# Substitutions in a nanobody designed against a DUF721 protein

The target was a DUF721 domain-containing protein from *Inhella*, and the sequence used may represent one domain of it.

Target sequence: MSGPRYLHRPLRPTVPAAVPVSQALQAHAGLVHLTQMAQAAQARLTTVKKGLPVSMHGSLVAGAVDEEGWTLLVTSAAAAAKLRQFQPQLQALLQARFGPGLLRIKRTV

Starting nanobody (VHH), the binder: EVQLVESGGGLVQAGESLRLSCAASGSIANAELIGWYRQPPGKQREGVAAIDSDGNLSYAESVKGRFAISKANAKNTVYLQMNSLRPEDTAVYYCKVILNDLRYWGQGTQVTVSS

The two are predicted to dock like this:
């Protein structure tokens, strides 16, 4: 009766093939970078929403943050056209909080 | 085409001031953005100060109250007054202009602040 081997079923996560340490470190650094970029983009979207009527919040998606500024993605042409009327005020709001930059409004594909 | 030439960089002691100039070869009055960027040793280039097309001024948090951007349209020149300099302000400083959807950069000027 070999019951002891079944007393502790090992919890084995699916383990991928071993990778070189340098590859694992590169993957970790890349994930940290993407997470930081996503957090920065979300902070800008939150700030933009403070400058807009609540009715407009649902059509907005956080876009890229780079050295030239911020991209706000919009889900429809009608929302984009309406949003461009607010662009100067939103740009100033982002500049006051995050420093130099331009706000660009682009449609999602 | 617009050419940008920076000047005024150098080696200074902490607490001292420098004034950078960026001369443009053509009009920058209608630029979408006129700005100063810097690249500290071993770090990514970052925005320091800018003037947008509405005349709004903006600054990186680390330089607010110490740096001032201005422009003289008659001279096609943008300035960066840098006061109370710190060692962490050490960087290559670049002038940038966005005009008619085209981006123009200067060659950069070195600013080094010693303790």

The target site comprised helical residues Pro88, Gln91, Ala92, Gln95 and Ala96, strand residues Leu102 and Arg104, and loop residues Glu67, Glu68, Gly99, Pro100 and Gly101. Numbering is sequential along each chain and follows no antibody scheme.

All structures and binding outcomes were computed, and none came from an assay. Each candidate was compared with the template, the best design up to that point.

## Y59L

Y59L, in CDR2, was predicted to diminish binding. The binder's Tyr59 had only grazed target Gly99 and Pro100, and the leucine candidate could not be placed reliably. Such marginal contacts did not explain the result.

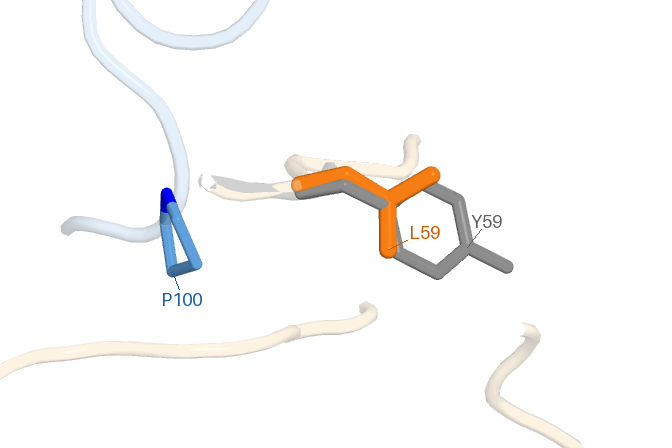
Y59L overlaid on the template's pose near target Pro100, with the old side chain gray, the new one orange and target residues blue. These views use one predicted model apiece and draw its polar contacts as dashes; a bond that most other predictions lack is treated as absent in the text.

## S58N

S58N, also in CDR2, was computed to be unfavorable. The binder's small Ser58 had rested against target Gln95, whereas asparagine left the binding pose uncertain. Its larger amide may have been hard to accommodate beside the helix.

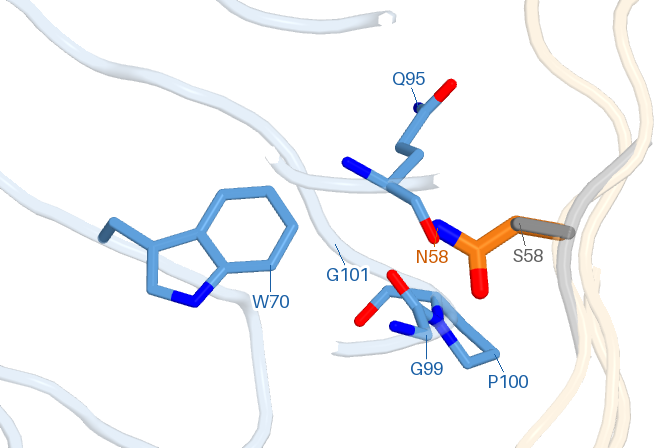
S58N overlaid on the template's pose near target Gln95, Gly99 and Pro100.

## D52E

D52E was expected to reduce affinity. Asp52 in CDR2 had hydrogen-bonded to target Gln91 and Gln95, and no dependable pose emerged with glutamate. The charge was preserved, so the extra methylene plausibly carried the carboxylate out of position.

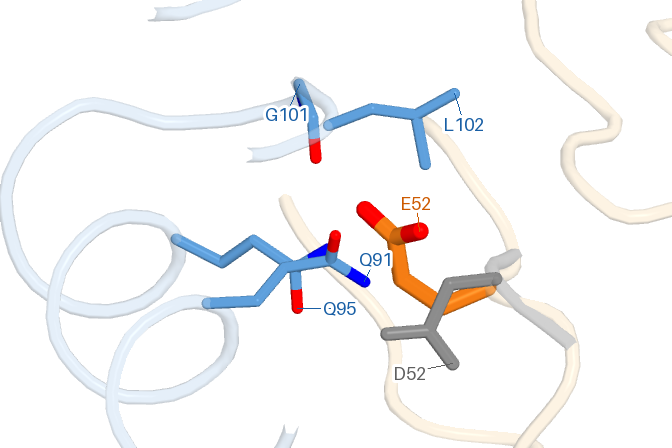
D52E overlaid on the template's pose near target Gln91 and Gln95.

## S58R

S58R brought a predicted loss. A long, positive side chain replaced the serine lying against target Gln95, and the complex could not be modelled with confidence. As with asparagine, limited room was a possible cause.

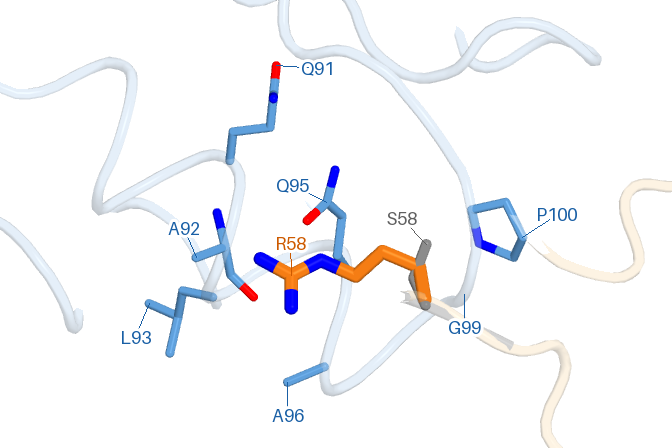
S58R overlaid on the template's pose near target Ala92, Gln95 and Ala96.

## R103S

R103S, in CDR3, was predicted to boost binding. The binder's Arg103 had packed against target Glu68 and formed a salt bridge with it, but also lay near the like-charged target Arg104. Serine held Glu68 through a hydrogen bond instead.

Elsewhere, binder Asp101 gained a salt bridge with target Arg104, while binder Leu33 and Ile98 gained packing against target Gly101 and Leu102, respectively. Binder Lys96 lost its packing against Glu68. Relief of repulsion, together with the new contacts, probably outweighed the arginine's salt bridge. This candidate became the template.

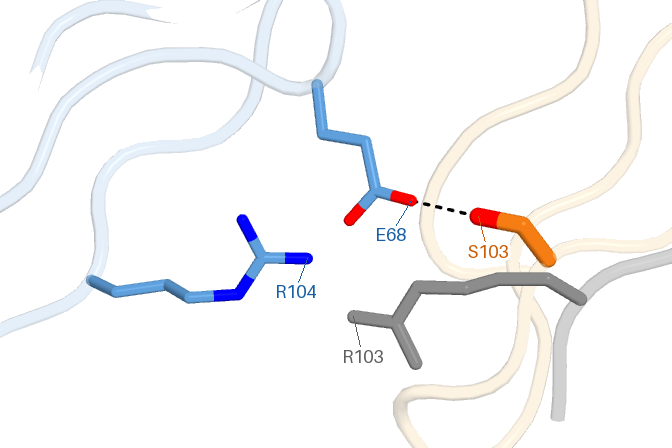
R103S beside target Glu68 and Arg104.

## S58E

S58E was computed to be strongly unfavorable. In this template, binder Ser58 lay against both Gln95 and Gly99 of the target; glutamate yielded no reliable pose. Neutral, positive and negative replacements had now all fared worse, implicating size more than charge.

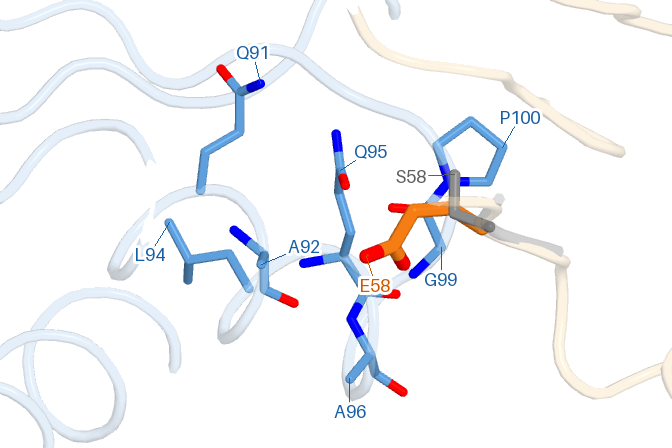
S58E overlaid on the template's pose near target Gln95, Ala96 and Gly99.

## E32Y

E32Y, in CDR1, was expected to reduce affinity sharply. The binder's Glu32 had packed against target Leu102, and with tyrosine the nanobody's placement became uncertain. Although a ring can pack well on leucine, its bulk or the missing charge may have been costly here.

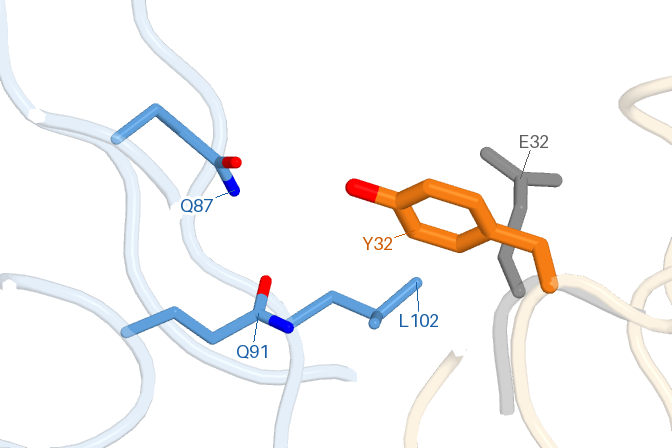
E32Y overlaid on the template's pose near target Gln87, Gln91 and Leu102.

## D52N

D52N produced a large predicted loss. Asparagine nearly matches the shape of the aspartate that bonded to target Gln91 and Gln95, yet gave no trustworthy pose. It removes the charge and exchanges an acceptor for a donor, suggesting that the carboxylate mattered as well as its reach.

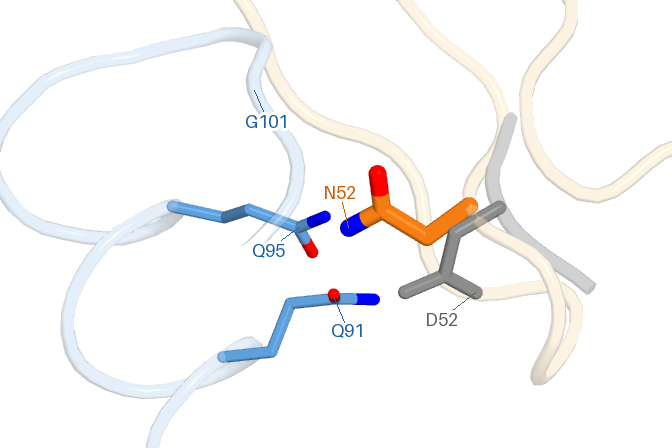
D52N overlaid on the template's pose near target Gln91, Gln95 and Gly101.

## I98T

I98T, in CDR3, was computed to be favorable. The binder's Ile98 had packed against target Glu68 and Leu102, whereas threonine retained only the Leu102 contact. Framework Tyr37 also lost its hydrogen bond to the backbone of target Glu67.

These lost contacts did not account for the improvement. Possibly a smaller, more polar side chain, still branched like isoleucine, better suited the boundary between a leucine and a charged residue. I98T joined R103S in the template.

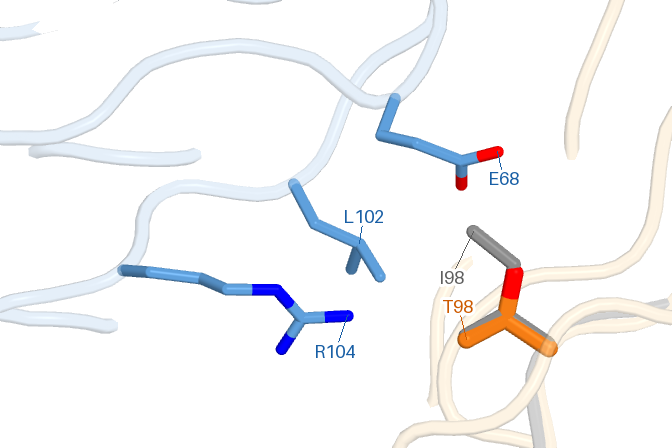
I98T beside target Glu68, Leu102 and Arg104.

## Y59L on the R103S/I98T template

Tried again, Y59L was predicted to diminish binding greatly. Binder Tyr59 still made only glancing contact with target Gly99 and Pro100, and leucine again left the pose unresolved. The ring may have supported the nanobody's own structure.

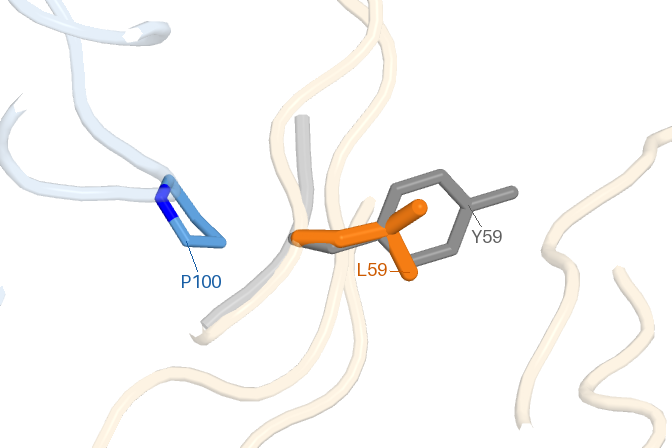
Y59L overlaid on the template's pose near target Pro100.

## L33F

A large predicted loss followed L33F in CDR1. The binder's Leu33 had nestled against target Gly101 and Leu102, but the phenylalanine candidate could not be positioned reliably. Both side chains are hydrophobic, so the rigid, larger ring was probably a poorer fit.

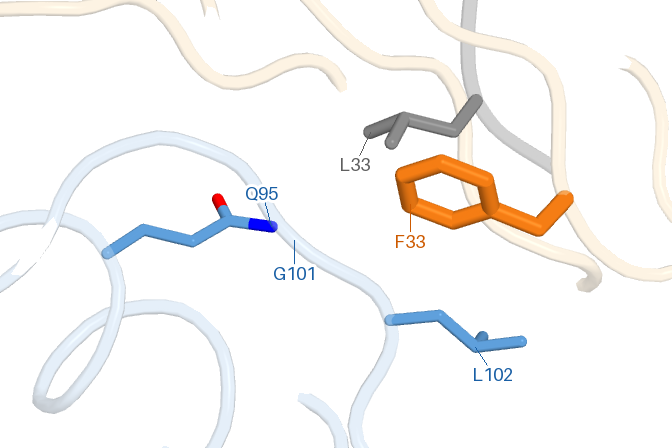
L33F beside target Gln95, Gly101 and Leu102.

## S58N on the R103S/I98T template

In this background, S58N was expected to reduce affinity substantially. Serine had fitted against target Gln95 and Gly99, and asparagine once more gave an uncertain complex. The CDR3 substitutions had apparently not made this position more tolerant.

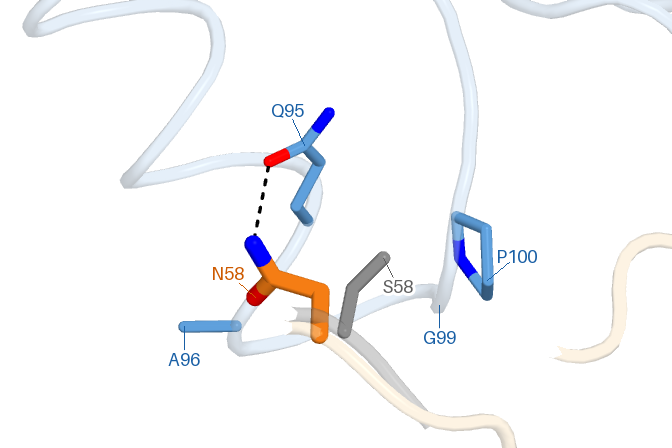
S58N beside target Gln95, Ala96, Gly99 and Pro100.

## D54Y

D54Y, in CDR2, was computed to be highly unfavorable. The binder's Asp54 had only brushed target Pro88, whereas tyrosine packed against it and hydrogen-bonded to target Gln87. These added contacts did not explain the outcome, although accommodating the ring may have strained the fit elsewhere.

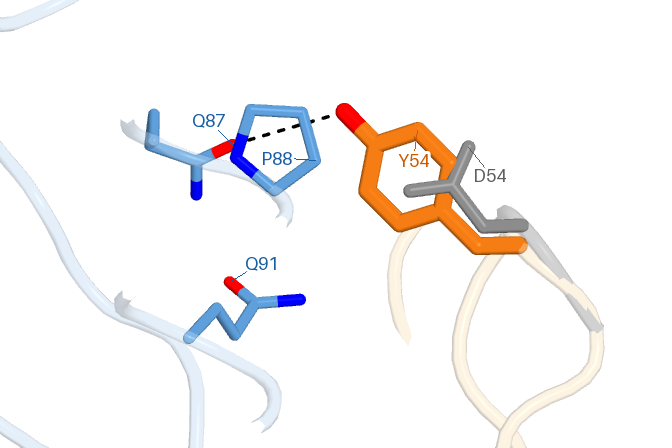
D54Y beside target Gln87, Pro88 and Gln91.

## Y59P

Y59P was predicted to diminish binding severely. Replacing the tyrosine at the fringe of target Gly99 and Pro100 again left no dependable pose. Like leucine, proline lacks an aromatic ring, and it may also have distorted the binder's backbone.

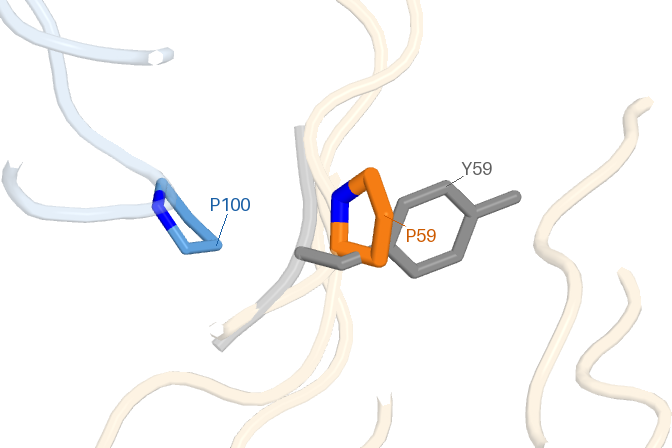
Y59P overlaid on the template's pose near target Pro100.

## D52L

For D52L, the predicted loss was large. Leucine's side chain cannot form the hydrogen bonds that aspartate made to target Gln91 and Gln95, and no clear binding mode emerged. All three replacements thus pointed to a need for a short, negatively charged acceptor.

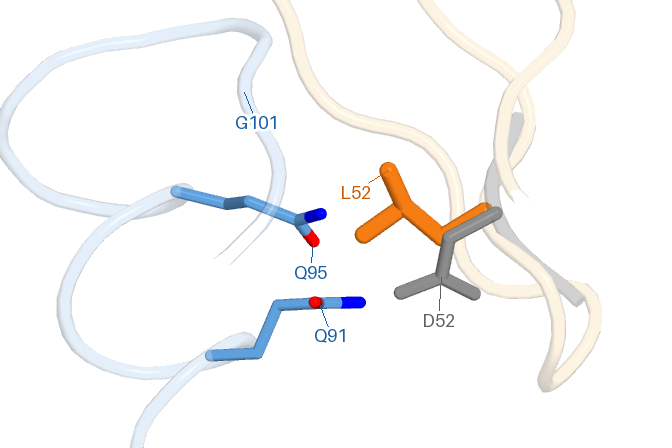
D52L overlaid on the template's pose near target Gln91, Gln95 and Gly101.

## D54S

D54S was expected to enhance affinity. Like aspartate, serine made minimal contact with target Pro88, but nearby binder Asn56 gained a hydrogen bond to target Gln95. Given the opposite result with tyrosine, a small, neutral residue may have let CDR2 settle against the helix. The substitution was retained.

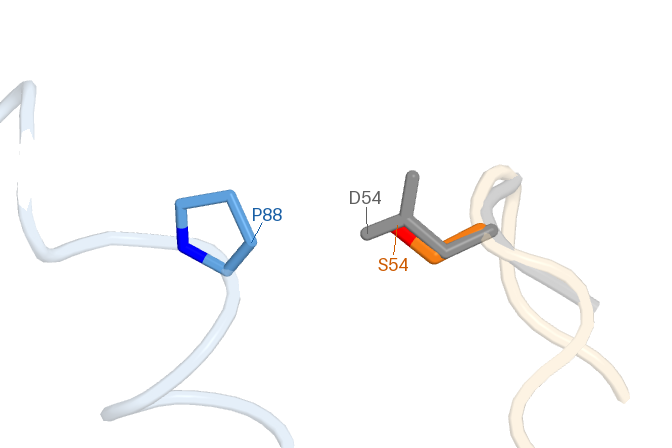
D54S beside target Pro88.

## The design carrying D54S, I98T and R103S

The best design combined these three substitutions and was predicted to bind far better than the starting nanobody. Confidence in its modelled interface was moderate.

Final sequence: EVQLVESGGGLVQAGESLRLSCAASGSIANAELIGWYRQPPGKQREGVAAIDSSGNLSYAESVKGRFAISKANAKNTVYLQMNSLRPEDTAVYYCKVTLNDLSYWGQGTQVTVSS

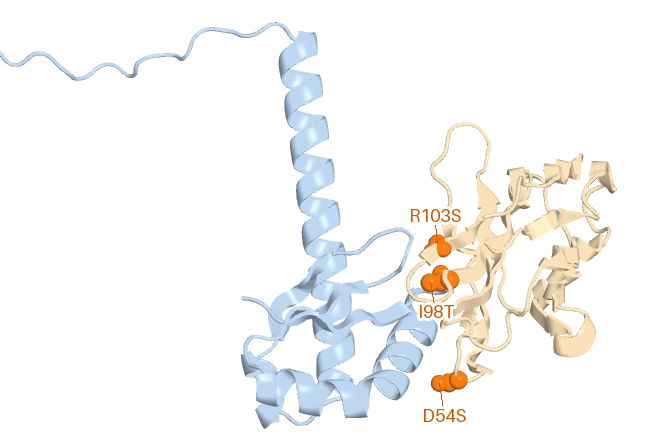
The final complex, with the target pale blue, the binder pale orange and side chains that differ from the start as orange spheres.

## What the predictions favor against this target

Along the target helix, the predictions favored compact polar residues in CDR2. Binder Asp52 bonded to Gln91 and Gln95, Asn56 bonded to Gln95, and Ser58 packed against it, with serine also preferred at position 54. Framework Lys64 bonded to the backbone of target Ala96.

The target's Pro100–Leu102 stretch was covered by modestly sized side chains. Binder Ala50 met Pro100, Leu33 met Gly101 and Leu102, and Glu32 and Thr98 also packed against Leu102.

The charged region favored complementary partners. Target Arg104 formed salt bridges with binder Glu32 and Asp101. Target Glu67 paired with binder Arg45 and was flanked by Tyr37 and Trp105, while target Glu68 took a salt bridge from binder Lys96 and a hydrogen bond from Ser103.

The predictions argued against positive charge at binder position 103 near target Arg104, aromatic rings at positions 32, 33 and 54, and enlargement of Ser58. They also favored keeping Asp52 and Tyr59, the latter despite its minimal contact with the target.